# Substitutions in a minibinder against a putative RNA pyrophosphohydrolase

The target, a putative RNA pyrophosphohydrolase from Ichthyocystis: MVNDGGEVFFRAGVGAVITNLSFDRVLLFRRGDYVNTWQCPQGGVNQNESTDEAVFREVFEETGIKKEELEVVAVCPVWLGYELPSGKSEEHLSVGQVHRWYVLKLLTSYDVFRDAAAKEFIDSSWRSFDDWNLDSVPSFKKEVVIFLMNWFFDVALAEERLLSGV

The starting minibinder, 73 residues long: IRFKSSDDADITSRVEPNDDGSTNLIIDARIKGRDIRIVRKFPFPLDEDDGSLEITLSLNENGLRIVHTLRRV

In silico complex, binder last:
């Protein structure tokens, strides 16, 4: 009898946790086709592109925030991946995503959603840590989002200690 | 759980059951100097003692490929 077998390809990408100067809020963006779906900017890495280059490109394309407005605070030491739902099954293979995550500090204001090169997002909101809505996160992403929230909290605590300890 | 890798990876895994009867399989790997965590969801219960799961990982510039075989005893 043939055992169950499978193959999954996880496409390489990047994601950005955009935070404010005091590290107590995260800038989230709403998709146009869902009222309560808020997410961080994210996307694939192009050929001959570093992850640093990719994350600034994706943020600019999706939000209008330029590289000069951002400072890299941290890069997640672990690439995080998840499998996509089977609705992507035109291919013989299951498909997933694996991303390198960045914490980026925004040095300028973002009070009004900007014109962006890509119209994936239609709104933005600064959210405190308490306002991250895990209930609206699709189940296939939930463990990765929990990891990101915990990692961002650790980064924010480290920055808060440096600010207060000096 | 038995692991194989064409890239000499260190691989560990664990299962976490969900309340709806599905199971999260969490795969942690170090491959080609990179730490990777992959979460895979199965729509059915999966116990670490129900058999074996062979996993082969291959990392290249375009992403990570996982090939798996679940054998039930």
């Amino acid at each position: 009898m043939v055992n169950d077998g499978g193959e999954v390809f996880f496409r390489a990408g990047v994601g950005a946790v955009i935070t404010n100067l005091s590290f107590d809020r995260v800038l989230l963006f709403r998709r146009g086709d869902y009222v309560n779906t808020w997410q961080c900017p994210q996307g694939g890495v192009n050929q001959n592109e570093s992850t640093d280059e990719a994350v600034f490109r994706e943020v600019f394309e999706e939000t209008g925030i330029k590289k000069e407005e951002l400072e890299v605070v941290a890069v997640c030491p672990v690439w995080l991946g998840y499998e996509l739902p089977s609705g992507k099954s035109e291919e013989h293979l299951s498909v997933g995503q694996v991303h390198r995550w960045y914490v980026l500090k925004l040095l300028t204001s973002y009070d009004v959603f900007r014109d962006a090169a890509a119209k994936e997002f239609i709104d933005s909101s600064w959210r405190s840590f308490d306002d991250w809505n895990l209930d609206s996160v699709p189940s296939f992403k939930k463990e990765v989002v929990i990891f990101l929230m915990n990692w961002f909290f650790d980064v924010a605590l480290a920055e808060e200690r440096l600010l207060s300890g000096v | 759980i038995r692991f194989k890798s064409s890239d000499d990876a260190d691989i560990t895994s664990r299962v976490e059951p969900n309340d709806d009867g599905s199971t999260n399989l969490i795969i942690d790997a170090r491959i080609k100097g990179r730490d990777i965590r992959i979460v895979r969801k199965f729509p059915f219960p999966l116990d670490e003692d129900d058999g074996s799961l062979e996993i082969t990982l291959s990392l290249n510039e375009n992403g990570l490929r996982i090939v798996h075989t679940l054998r039930r005893v």

Two binder strands pair with the target through backbone hydrogen bonds. Strand 4 runs beside target Trp79 and Gly81, while strand 6 follows target Gly6, Val8 and Phe10. Nearby, a target helix presents Glu143 and Phe147.

All structures and binding outcomes here are computed predictions, with no assay behind them. Each mutant is compared with the parent sequence, the best design so far, and every substitution is in the binder.

## The paired strands and an adjoining loop

What comes of changing isoleucine 38 to leucine, where strand 4 rests against target Phe10, Gly81 and Val98? Computed binding holds level, and the parent sequence stays. Leu38 keeps the first two contacts but loses Val98, and binder His68 loses some contact with target Gly6. A similarly sized hydrophobic side chain seems adequate.

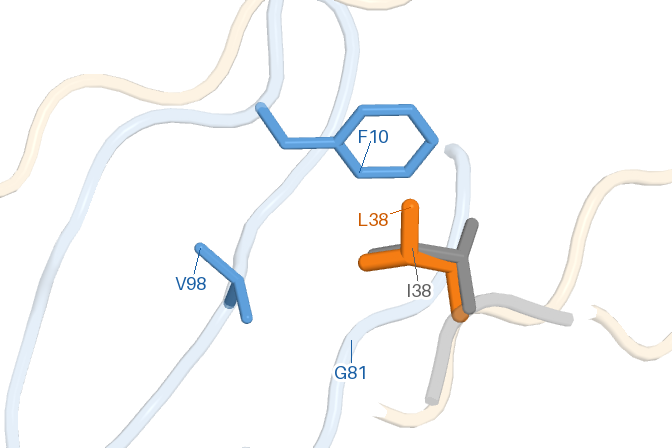
Isoleucine 38 to leucine, with the old side chain gray, the new one orange, and target Phe10, Gly81 and Val98 blue. In every panel, a dashed line is a polar contact in that particular model; the text goes by what most predictions agree on, which may be fewer bonds.

Binder Ile66 pairs its backbone with target Val8 and leans on Phe10. How does isoleucine 66 to proline fare? Computed binding goes down sharply, and the mutant is dropped. No reliable pose emerges, probably because proline lacks the amide hydrogen used in strand pairing and constrains the backbone.

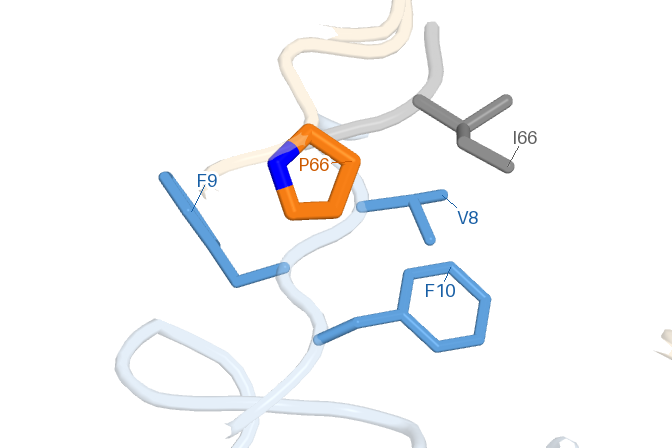
Isoleucine 66 to proline, beside target Val8, Phe9 and Phe10.

Binder Arg40 forms a salt bridge with target Glu83, while Gly63 grazes target Phe9, Phe10 and Ala12. What about arginine 40 to tyrosine with glycine 63 to leucine? The pair comes out far behind in the prediction, without a dependable placement. Lost charge or crowding at position 63 could be responsible.

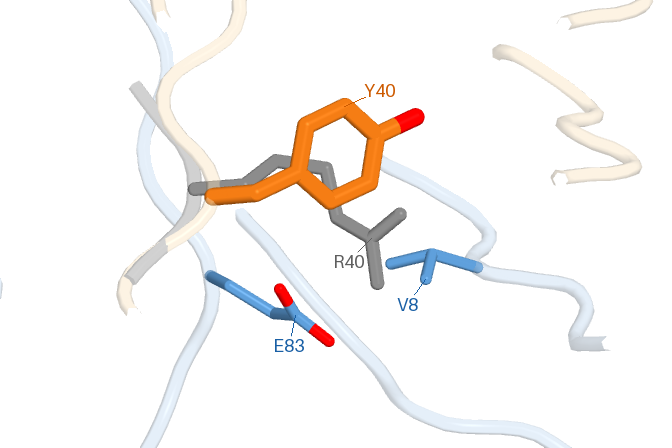
Arginine 40 to tyrosine, overlaid on the earlier pose, with target Val8 and Glu83.

Does asparagine 62 to isoleucine matter, in a loop whose backbone bonds to target Ala12? The prediction hardly moves, so asparagine stays. Ile62 makes the same bond, which needs no particular side chain.

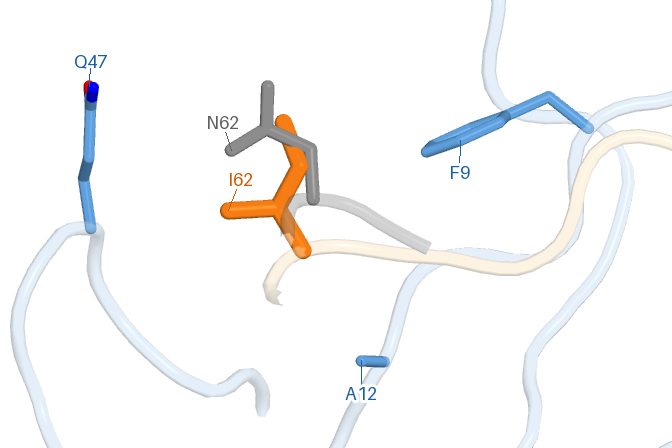
Asparagine 62 to isoleucine, near target Phe9, Ala12 and Gln47.

Binder Ile36 only brushes target Val78, Trp79 and Val98. What follows from isoleucine 36 to aspartate? The modelled interface deteriorates badly, and the pose becomes uncertain. A charge among these hydrophobic neighbours probably sheds water without gaining a partner.

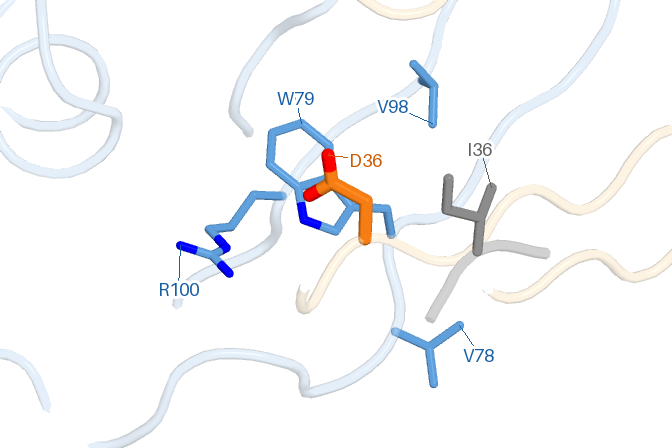
Isoleucine 36 to aspartate, overlaid on the earlier pose, with target Val78, Trp79, Val98 and Arg100.

Binder Leu70 bonds through its backbone to target Asp4, and Arg71 has no lasting contact. What do leucine 70 to valine and arginine 71 to lysine do? Computed binding is about the same, and neither is kept. Val70 merely skims target Val2 and Asp4, Lys71 stays free, and binder His68 loses a hydrogen bond to target Gly6. This strand end appears to contribute little.

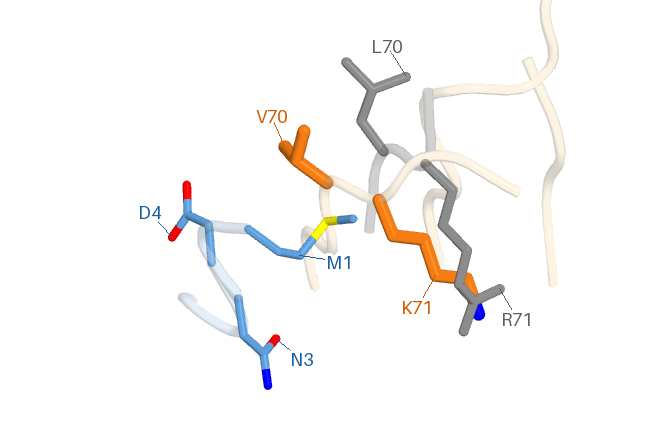
Leucine 70 to valine and arginine 71 to lysine, near target Met1, Asn3 and Asp4.

And valine 39 to alanine, at a residue that pairs with target Gly81 and touches Glu143? The prediction is a near tie, leaving the parent sequence in place. Ala39 makes only glancing contacts, while binder Arg34 settles against target Trp79, perhaps compensating.

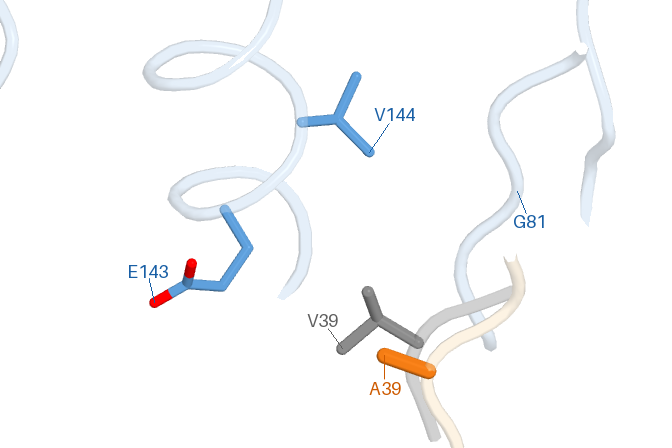
Valine 39 to alanine, with target Gly81, Glu143 and Val144.

Binder Ile38 lies against target Phe10, which Gly63 also skims. How does isoleucine 38 to valine work alongside glycine 63 to alanine? The mutant comes out behind in the prediction and has no trustworthy pose. Valine may underfill its space, or alanine may crowd its own; the effects cannot be separated.

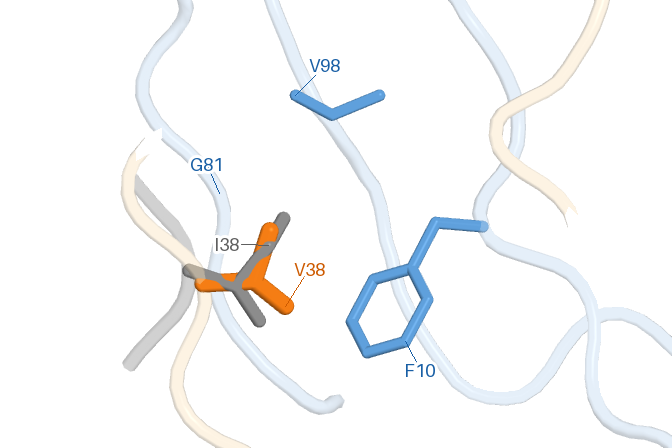
Isoleucine 38 to valine, facing target Phe10, Gly81 and Val98.

## Around target Glu83 and Phe10

What happens with arginine 40 to lysine, at the salt bridge to target Glu83? Computed binding goes up greatly, and this becomes the parent sequence. Lys40 keeps the bridge and nestles against target Val8 and Glu83. Binder Arg34 also meets target Trp79, and the backbone of binder Lys41 bonds to Glu83. The shorter, slimmer cation may let the strand sit closer.

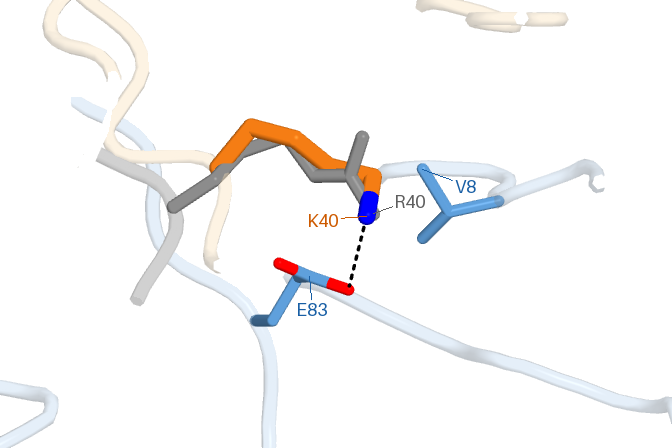
Arginine 40 to lysine, with target Val8 and Glu83.

Binder Lys41 now has that backbone bond, while His68 touches target Gly5 and hydrogen bonds to Gly6. Where do lysine 41 to glycine and histidine 68 to methionine lead? Computed binding barely changes, and neither is adopted. Yet the pose shifts: Met68 pairs with target Val8 and contacts Phe10, binder Leu64 switches from target Phe10 to Ala12, and Gly41 scarcely reaches Glu83. Strand 6 apparently slides into a comparable pairing.

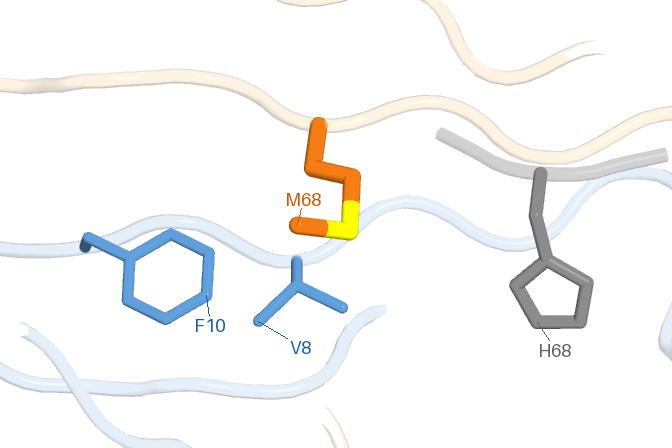
Histidine 68 to methionine, with the old binder overlaid on the new pose, beside target Val8 and Phe10.

Binder Ile36 lightly touches target Val98, and Ile38 presses on both Val98 and Phe10. What of isoleucine 36 to leucine with isoleucine 38 to serine? The pair falls far behind in the prediction, with no convincing pose. Small, polar serine plausibly strips away hydrophobic packing, though Leu36 may contribute.

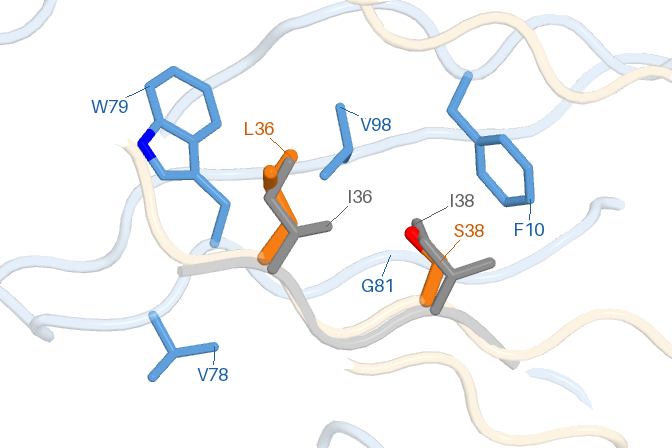
Isoleucine 38 to serine and isoleucine 36 to leucine, among target Phe10, Val78, Trp79, Gly81 and Val98.

With binder Lys41 bonded to target Glu83 and Arg72 just reaching target Asp4, how do lysine 41 to arginine and arginine 72 to glutamate compare? They come out ahead in the prediction, and both join the parent sequence. Arg41 keeps the backbone bond and Glu72 has no stable partner, so the contacts do not explain the gain.

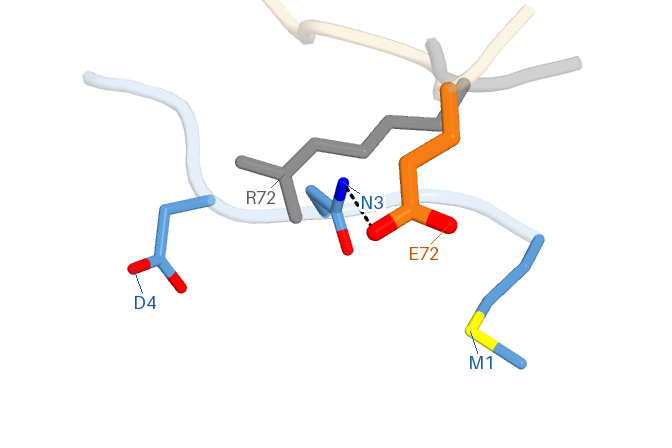
Arginine 72 to glutamate, near target Met1, Asn3 and Asp4.

## Along target Trp79 and the amino-terminal stretch

Binder Arg37 pairs its backbone with target Trp79 and Gly81. What does arginine 37 to leucine bring? The modelled interface improves, and the substitution is carried forward. Leu37 retains the pairing and lies against target Leu80 and Phe147, a nonpolar patch that likely suits it better than a charge. Binder Glu16 also gains contact with target Glu143, and binder Asn24 bonds to the backbone of target Ser139.

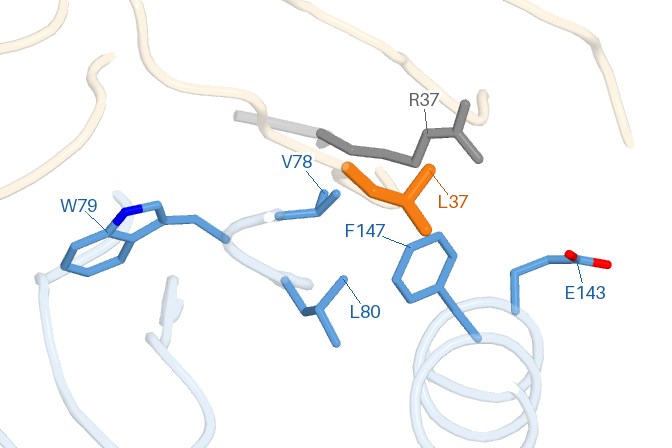
Arginine 37 to leucine, with target Val78, Trp79, Leu80, Glu143 and Phe147.

What about histidine 68 to leucine alone, beside target Gly5 and Gly6? Computed binding goes down, so histidine remains. Like methionine, Leu68 moves to target Val8 and Phe10 as the pose shifts. Binder Asn24 gains a bond to target Glu143, but binder Arg14 loses its salt bridge there. Hydrophobic residues at 68 may favor a slipped pairing whose cost depends on the rest of the sequence.

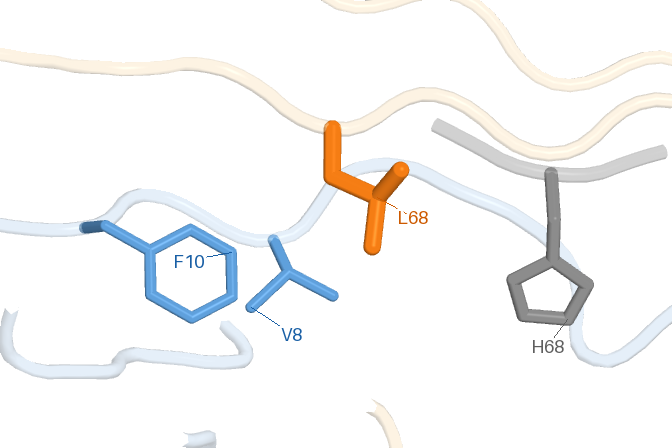
Histidine 68 to leucine, with the old binder overlaid on the new pose, beside target Val8 and Phe10.

Binder Ile36 skims target Val78, Trp79 and Val98, and Val67 rests on target Glu7. How do isoleucine 36 to phenylalanine and valine 67 to threonine fare? The prediction is essentially unchanged, and neither is retained. Phe36 sits against Trp79 and Val98, and Thr67 still meets Glu7. Position 36 seems to accept extra hydrophobic bulk.

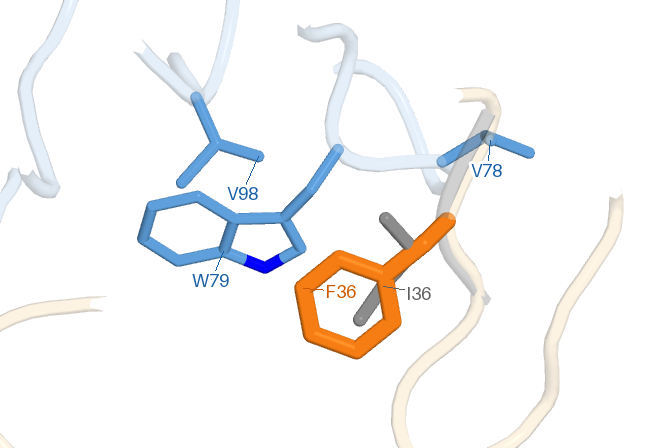
Isoleucine 36 to phenylalanine, beside target Val78, Trp79 and Val98.

Binder Asn62 bonds to target Ala12, and Leu70 now touches target Asn3. What results from asparagine 62 to leucine with leucine 70 to arginine? Computed binding stays about level, and the parent sequence stands. Leu62 keeps the backbone bond and adds contact with target Gln47, while Arg70 only brushes Asn3 and Asp4. Both positions appear permissive.

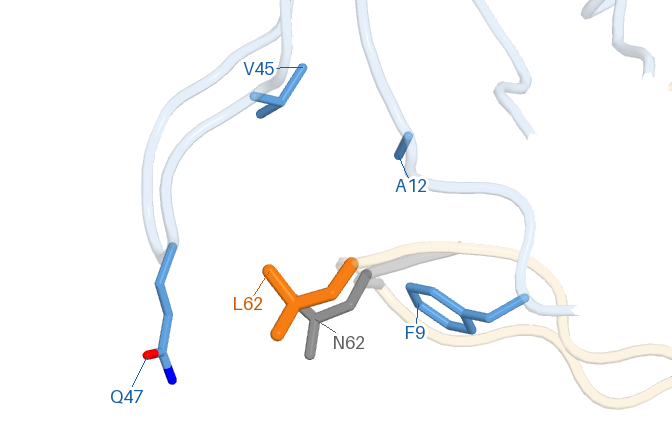
Asparagine 62 to leucine, near target Phe9, Ala12, Val45 and Gln47.

## The whole interface

The best design carries Leu37, Lys40, Arg41 and Glu72, and comes out far ahead of the start in the prediction, with a confidently modelled interface: IRFKSSDDADITSRVEPNDDGSTNLIIDARIKGRDILIVKRFPFPLDEDDGSLEITLSLNENGLRIVHTLREV

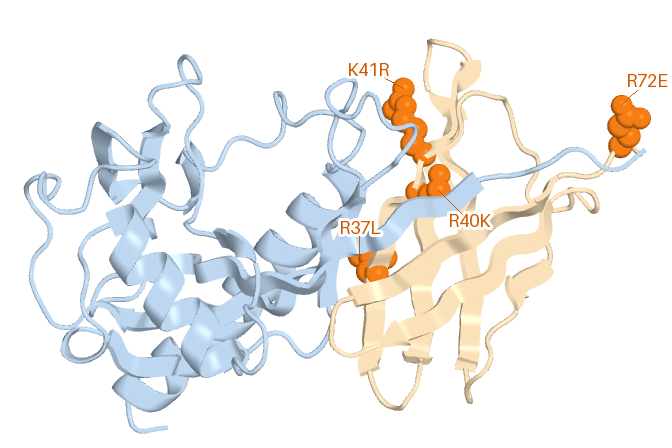
The final complex, with the target pale blue, the binder pale orange, and side chains that differ from the start as orange spheres.

The predictions favor two strands paired with the target's backbone, with hydrophobic binder residues 38 and 66 covering target Phe10. They prefer lysine at binder position 40, against target Val8 and Glu83, and leucine at 37, against target Leu80 and Phe147. Binder His68 appears to hold strand 6 in register, while Arg41 and Glu72 are supported only as a pair. Positions 62 and 70 tolerate variety.

They disfavor proline at 66, aspartate at 36 and leucine at 68. Shrinking residue 38, enlarging Gly63 and removing the charge at 40 also look risky, although each is seen only alongside another substitution.